The target is a bacterial Trm112 family protein.

Target sequence: MVAQALLDILVCPESKQELRPAEPGLLARLNGRMAAGTLINRGGEQVKESLEEGLVREDGRLLFPVRQNIPIMLIEEAIPLVD

Starting antibody Fv, numbered sequentially along each chain: VH: EVQLVQSGAEVKKPGSSVKVSCKASGYTFRNYDISWVRQAPGQGLEWMGEIMLLAGVIYYAQKFQGRVTITADESTSTAYMELSSLRSEDTAVYYCAREHAILPLGTDYWGQGTLVTVSS VL: NFMLTQPHSVSESPGKTVTISCTRSSGSIRPKYLQWYQQRPGSAPTTVIYRATNRPSGVPDRFSGSIDSSSNSASLTISGLKTEDEADYYCQSLDTSVHAYVFGGGTKLTVL

The two are predicted to dock like this:
């Protein structure tokens, strides 16, 4: 789990928008796309590990993966949630 | 010591352009966003835009969209703001200021300001 | 888009306490993006509060910031007023919907 103190200060490195923990339903849908080989990150790479946690940007358009309780705050690793 | 040193005062004619520089020293340049803020005589502060070096993006206030260009040269640790199609209302002191790119610590250092006077 | 409204001027005697308000016109005030700046005549601004309540290093603890969600406002409070506190004060926030910083109109503090 990402510490609440860190969640209180984290922002998107591209837009400075706030981030919120992803709901389990969203993670399940993304993991389904990952298993089907159709989940692509902003860098154009296929996501090949399941998402246990994620941080959703305020506008709902990006998710930042959380790996081993560490938020991956790199824009190229972020997962587009629309389109 | 952290410093933001801006280029000197300029007198410009309406319709021309001005390019103000902001030379950074004393820190790792790409770790901070650079904002541009202006202040007309006797008036308040007005945000113009910023360059976010780590993210590789530039934002402009809508009022200045199409007239302002913000750039940076990482090799010289210098940010630039160019304002075109100048009018007398653009007479102001122009400031650069920095904010940490990842940690929302607010703006901690400001340049000394550059007076731009637009007159016929 | 929103505006930040500040009183045009406030005044108070040395040693006393003053509070400067900053009211957001639409949408909820957001502490994470709320800063206060001090600008003395002829000088560049300096930051006195960031994230609504935090003081940068070197800012005296007589400067404090707060948020009142019910009035949708932030406040800068300066206790133990000194003559060197005479300055213009600006609040600022970020409109994340369009990524644009918004300044309040500024407040002139006079220490009589």
């Amino acid at each position: 789990m990402v510490a609440q103190a860190l969640l209180d200060i984290l922002v998107c490195p591209e837009s400075k928008q706030e981030l919120r923990p992803a709901e389990p339903g969203l993670l399940a849908r993304l993991n389904g796309r990952m298993a089907a080989g159709t989940l692509i990150n902003r860098g154009g790479e296929q996501v090949k590990e399941s998402l246990e946690e994620g941080l959703v940007r305020e506008d709902g358009r990006l998710l930042f993966p959380v790996r081993q309780n560490i938020p991956i705050m790199l824009i190229e690793e972020a997962i587009p949630l629309v389109d | 010591e952290v410093q933001l040193v801006q280029s000197g005062a300029e007198v410009k004619k309406p319709g021309s352009s001005v390019k103000v520089s902001c030379k950074a020293s004393g820190y790792t340049f790409r770790n901070y966003d650079i904002s541009w803020v202006r202040q007309a005589p006797g008036q308040g502060l007005e945000w113009m835009g910023e360059i976010m070096l780590l993210a590789g993006v530039i934002y402009y206030a809508q009022k200045f969209q199409g007239r302002v260009t913000i750039t940076a040269d990482e090799s010289t640790s210098t940010a630039y703001m160019e304002l075109s199609s100048l009018r007398s209302e653009d007479t102001a002191v122009y400031y650069c200021a920095r904010e940490h790119a990842i940690l929302p610590l607010g703006t901690d250092y400001w340049g000394q300001g550059t007076l731009v006077t637009v007159s016929s | 888009n929103f505006m930040l409204t500040q009183p045009h001027s406030v005044s108070e005697s040395p040693g006393k306490t003053v509070t400067i308000s900053c009211t957001r016109s639409s949408g909820s005030i957001r502490p994470k993006y709320l800063q206060w700046y001090q600008q003395r005549p002829g000088s560049a601004p300096t930051t006195v509060i960031y994230r609504a309540t935090n003081r940068p290093s070197g800012v005296p603890d007589r400067f404090s910031g707060s948020i009142d969600s019910s009035s949708n406002s932030a406040s800068l409070t300066i206790s133990g007023l000194k003559t060197e506190d005479e300055a213009d004060y600006y609040c600022q926030s970020l409109d994340t919907s369009v990524h644009a910083y918004v300044f309040g109109g500024g407040t002139k503090l006079t220490v009589l």

Every structure here is predicted, and every effect on binding reflects how a model scores the interface, not a measurement.

## Candidate 1

We begin with heavy-chain Y59L and light-chain H99L, which rank worse than the starting design, our first template. In that template, Tyr59 in CDR-H2 and His99 in CDR-L3 hydrogen-bond to the backbone of target Glu14 and Ser15, respectively. Leucine side chains cannot do that, a plausible cause, although the variant cannot be placed reliably.

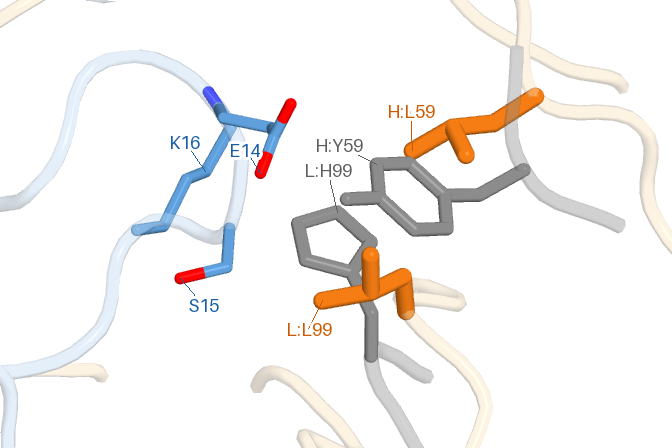
Light-chain H99L and heavy-chain Y59L near target Glu14, Ser15 and Lys16, with old side chains gray, new ones orange and target residues blue. Throughout, dashed lines are the polar contacts of just the one model drawn; the text counts only contacts that most of the models share.

## Candidate 2

Heavy-chain V57I and Y59T, with light-chain Y33H, are inferior by the score. In the template, Val57 rests against target Glu14, and Tyr33 in CDR-L1 hydrogen-bonds to the backbone of target Lys16 and Glu18. Shorter replacements for the tyrosines may not reach their backbone partners, but the pose is too uncertain to tell.

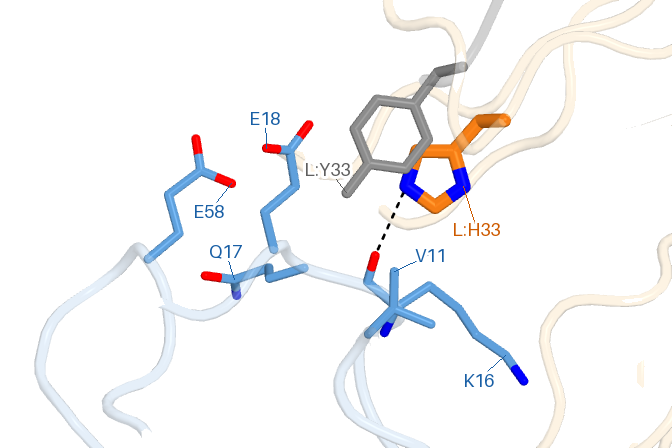
Light-chain Y33H beside target Lys16, Gln17 and Glu18.

## Candidate 3

With light-chain Y33K and L94H, the design ranks about the same, and the template stays. His94 in CDR-L3 touches target Lys16 as leucine does. Lys33 keeps the bond to that residue's backbone but loses target Glu18, and light-chain Lys32 and Thr96 also lose polar contacts. The contacts don't explain why this costs so little.

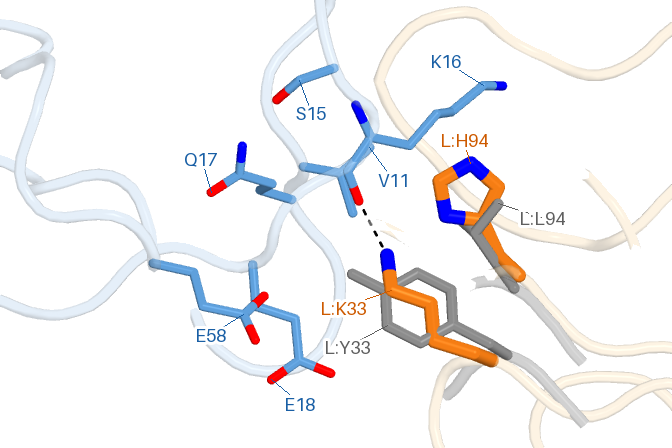
Light-chain Y33K and L94H around target Lys16, Gln17 and Glu18.

## Candidate 4

Next come heavy-chain V57Y and E99R, and the pair ranks worse. The template's Glu99, in CDR-H3, forms a salt bridge with target Lys16. Arginine could repel that lysine, while tyrosine could crowd target Glu14. Without a dependable pose, both remain guesses.

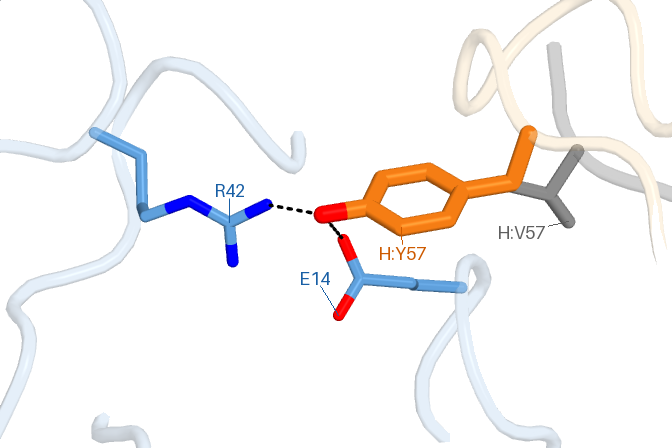
Heavy-chain V57Y with target Glu14 and Arg42.

## Candidate 5

Heavy-chain D33N plus light-chain A100D ranks far better and becomes the template. Asp33 in CDR-H1 gives up its salt bridge to target Lys16, which asparagine only grazes. Position 100 in CDR-L3 has no consistent target contact before or after. Elsewhere, light-chain Lys32 gains a hydrogen bond to the backbone of target Leu7 and contact with target Val11. These changes hardly explain so large a gain, and we cannot credit either mutation alone.

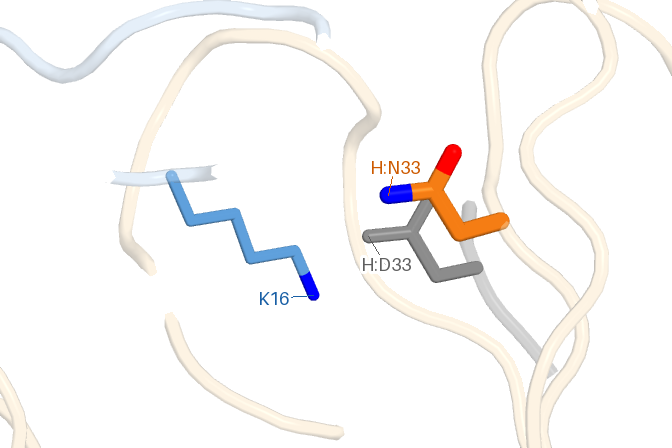
Heavy-chain D33N next to target Lys16.

## Candidate 6

Combining heavy-chain L53T and E99G with light-chain H99G gives a design that is far inferior by the score. Leu53 in CDR-H2 has no lasting target contact to lose. The glycines, however, remove side chains that hold target Ser15 and Lys16, and may loosen both CDR3 loops. No trustworthy pose emerges to check this.

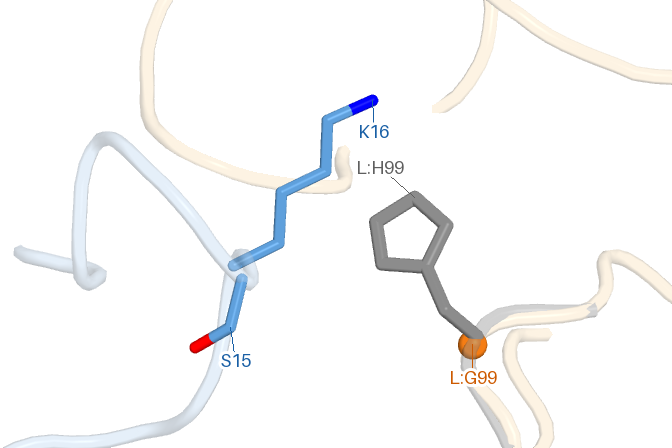
Light-chain H99G near target Ser15 and Lys16, with the variant laid onto the template's pose.

## Candidate 7

Now take heavy-chain N33D, L53P and P104I. They rank better, and all are carried forward. Asp33 regains its salt bridge to target Lys16, while heavy-chain Glu50 and Glu99 lose theirs. Pro53 makes no steady contact.

In CDR-H3, Pro104 simply leans on target Ile9, whereas Ile104 forms a backbone-to-backbone hydrogen bond with it and touches target Val11. The backbones of heavy-chain Ile102 and His100 also gain bonds, to target Val11 and Lys16 respectively. Proline has no amide hydrogen to donate, so replacing it plausibly lets this loop pair with the target's backbone.

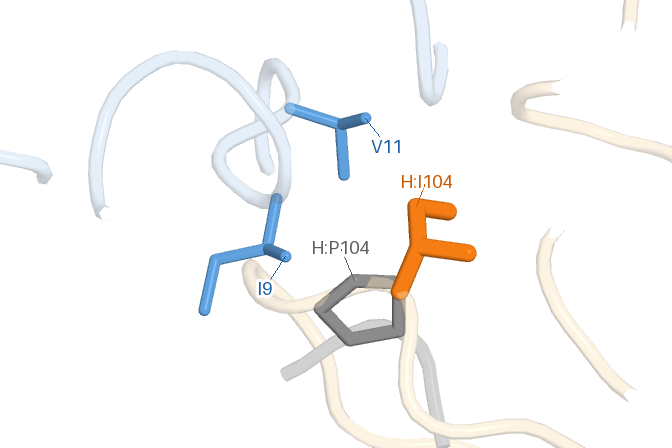
Heavy-chain P104I alongside target Ile9 and Val11.

## Candidate 8

Heavy-chain I104W with light-chain T96H ranks far worse. In the template, Thr96 in CDR-L3 touches target Gln17 and hydrogen-bonds to target Glu58. The antibody now sits differently, with Trp104 against target Leu26 and His96 against target Ala22 and Glu23. One or both larger rings may fit the original site poorly.

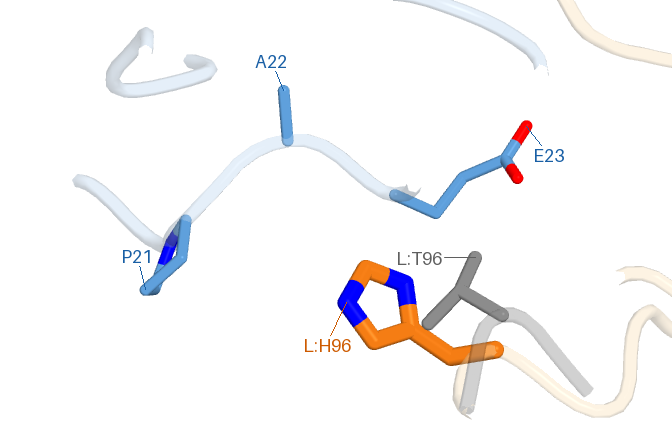
Light-chain T96H near target Pro21, Ala22 and Glu23, with the old binder laid onto the new pose.

## Candidate 9

Here we have heavy-chain R30S and I104P with light-chain Y33F, and the result is far inferior by the score. Position 30 in CDR-H1 has no stable target contact either way. Phe33 still lies against target Lys16 and Glu18 but lacks the hydroxyl that bonds to their backbone. With Pro104, the CDR-H3 backbone bonds to target Ile9, Val11 and Lys16 disappear. Either loss could contribute.

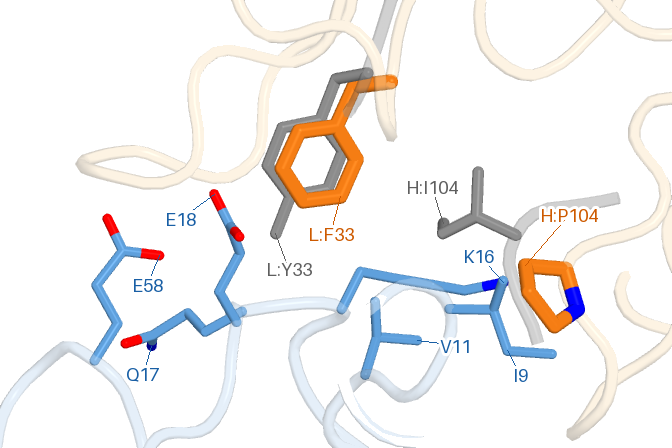
Light-chain Y33F and heavy-chain I104P with target Ile9, Val11, Lys16 and Glu18.

## Candidate 10

A design carrying heavy-chain D33Q and A55W and light-chain Y33H ranks far worse. It gives up an acid and a tyrosine that both engage target Lys16, and adds bulk in CDR-H2 where alanine sits close to target Glu14. Lost bonds and crowding are reasonable suspects, though the model cannot settle on a placement.

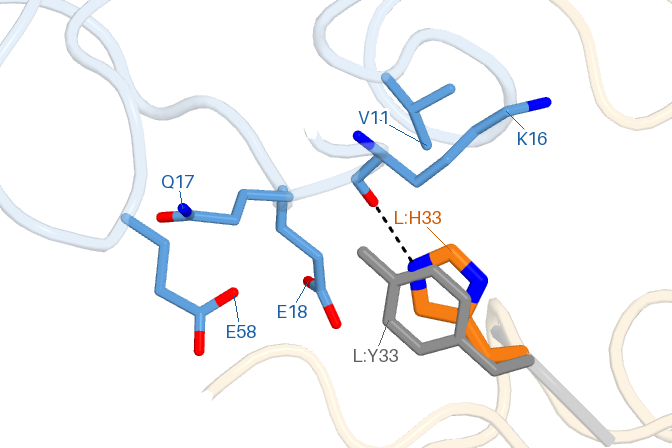
Light-chain Y33H among target Val11, Lys16 and Glu18.

## Candidate 11

Heavy-chain E50Y and light-chain T96A also rank far worse. Tyr50 in CDR-H2 presses against target Lys16, which glutamate only brushes. Ala96 keeps contact with target Gln17 but cannot hydrogen-bond to target Glu58, and light-chain His99 loses its bond to target Ser15. The added packing apparently fails to make up for these polar contacts.

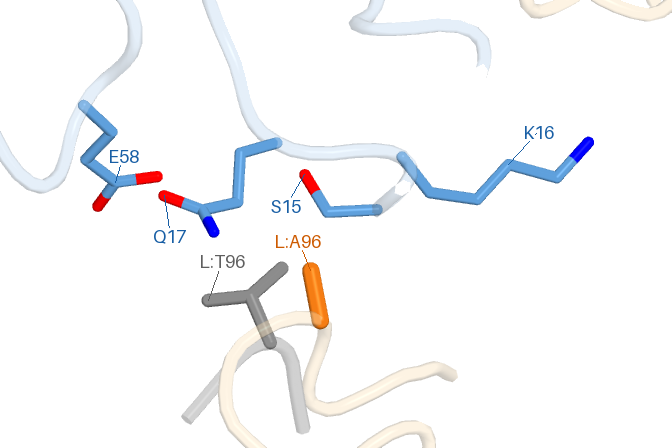
Light-chain T96A near target Lys16, Gln17 and Glu58.

## Candidate 12

With heavy-chain Y59A and I102W and light-chain R30H, the design is inferior by the score. Ala59 loses the bond to target Glu14. Trp102 retains the backbone pairing with target Val11 and contact with Pro13 and Met73, but no longer meets Leu10. In CDR-L1, Arg30's salt bridges to target Glu18 and Glu58 give way to a histidine that bonds only to Glu18, probably a poorer match for this acidic patch.

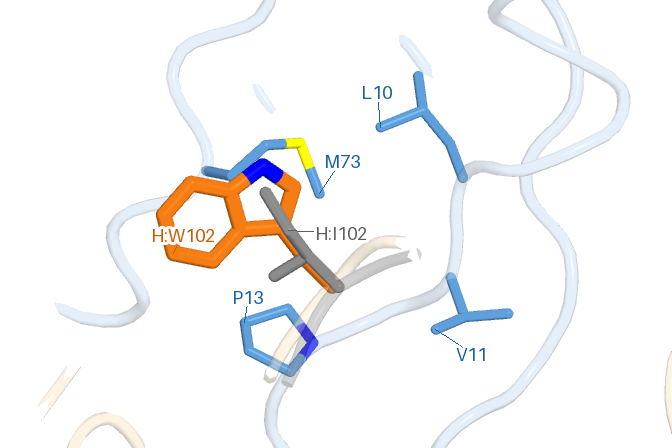
Heavy-chain I102W with target Leu10, Val11, Pro13 and Met73.

## Candidate 13

Together, heavy-chain D33N, M52L and I104P rank far worse. Asn33 drops the salt bridge to target Lys16, though heavy-chain Glu99 picks one up. Met52 in CDR-H2 spans target Glu14 and Lys16, while leucine reaches only Glu14. The CDR-H3 backbone bonds vanish as in candidate 9, which casts suspicion on the shared proline.

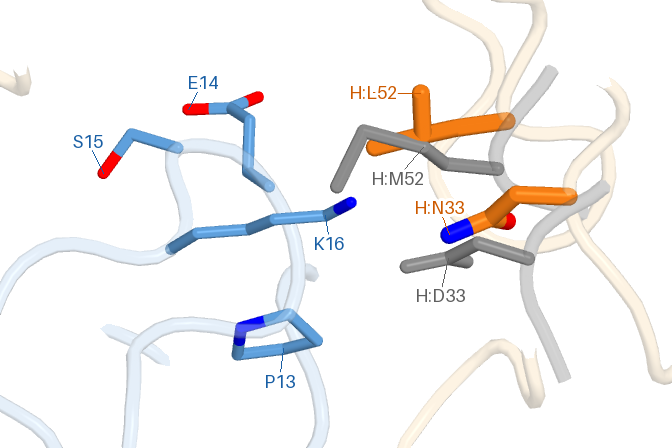
Heavy-chain M52L and D33N beside target Pro13 through Lys16.

## Candidate 14

Heavy-chain D33N and I104N, with light-chain A52G, are superior by the score and give us a new template. Asn104 preserves isoleucine's backbone bond to target Ile9 and its contact with Val11, suggesting that the backbone matters more here than a hydrophobic side chain. Heavy-chain Glu99 again takes over the salt bridge to target Lys16.

Position 52 in CDR-L2 has no regular target contact as alanine or glycine, but neighboring light-chain Arg51 gains a bond to the backbone of target Asp8, perhaps through added flexibility. Heavy-chain Leu105 now meets target Ile9, while light-chain Lys32 loses its bond to target Leu7.

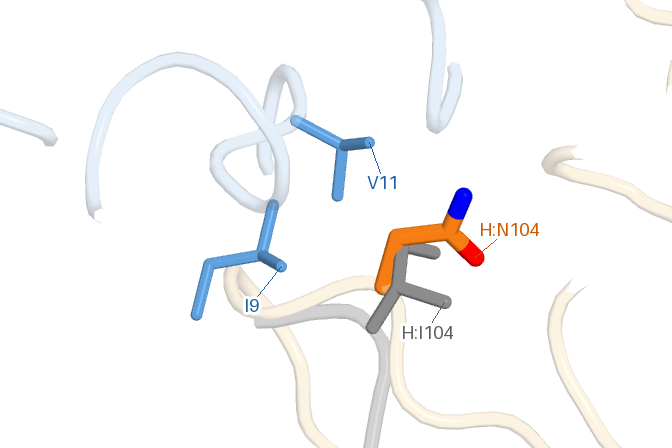
Heavy-chain I104N alongside target Ile9 and Val11.

## Candidate 15

Heavy-chain N33D, M52L and N104P rank far worse. Asp33 restores its salt bridge to target Lys16, and Leu52 keeps methionine's contacts with target Glu14 and Lys16. Pro104, though, forfeits the backbone bond to target Ile9, and nearby heavy-chain Ile102 and Leu105 lose touch with target Pro13 and Ile9, respectively. New backbone contacts from light-chain Lys32 seem not to compensate. Proline is again the likeliest cause, although it is never tested alone.

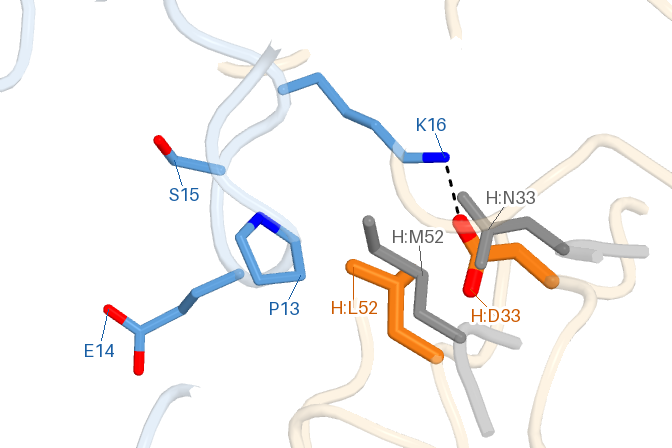
Heavy-chain M52L and N33D beside target Pro13 through Lys16.

## What the predictions favor

Candidate 14 is the best design overall, ranking far better than the start with a confidently predicted interface. Relative to the start, it carries heavy-chain D33N, L53P and P104N and light-chain A52G and A100D.

Its sequence: VH: EVQLVQSGAEVKKPGSSVKVSCKASGYTFRNYNISWVRQAPGQGLEWMGEIMPLAGVIYYAQKFQGRVTITADESTSTAYMELSSLRSEDTAVYYCAREHAILNLGTDYWGQGTLVTVSS VL: NFMLTQPHSVSESPGKTVTISCTRSSGSIRPKYLQWYQQRPGSAPTTVIYRGTNRPSGVPDRFSGSIDSSSNSASLTISGLKTEDEADYYCQSLDTSVHDYVFGGGTKLTVL

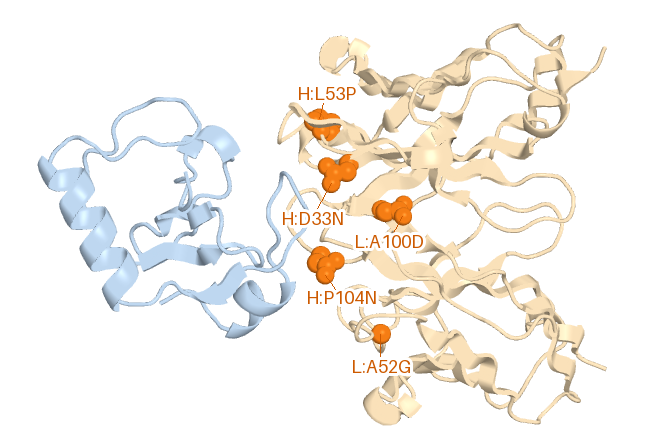
The whole final complex, with the target pale blue, the binder pale orange and side chains that differ from the start as orange spheres.

So what does this target want? The predictions favor a CDR-H3 whose backbone pairs with target Ile9 and Val11 through heavy-chain positions 104 and 102. Isoleucine or asparagine serves at 104, while hydrophobic heavy-chain Ile102, Leu103 and Leu105 cover target Ile9, Pro13 and Met73.

They also favor an acidic partner for target Lys16, at heavy-chain 99 or 33, with heavy-chain Met52 and light-chain Leu94 alongside. Hydrogen-bonding rings at heavy-chain Tyr59 and light-chain Tyr33 and His99 hold the surrounding target backbone, although lysine at light-chain 33 is tolerated in one combination. Target Glu18 and Glu58 are met by positive light-chain Arg30 and Lys32 and the small, polar light-chain Thr96.

Above all, the predictions argue against proline at heavy-chain 104. They also disfavor bulky rings there and at light-chain 96, and replacing heavy-chain Tyr59, heavy-chain Glu99 or light-chain His99. Because every candidate combines mutations, each of these preferences remains an inference.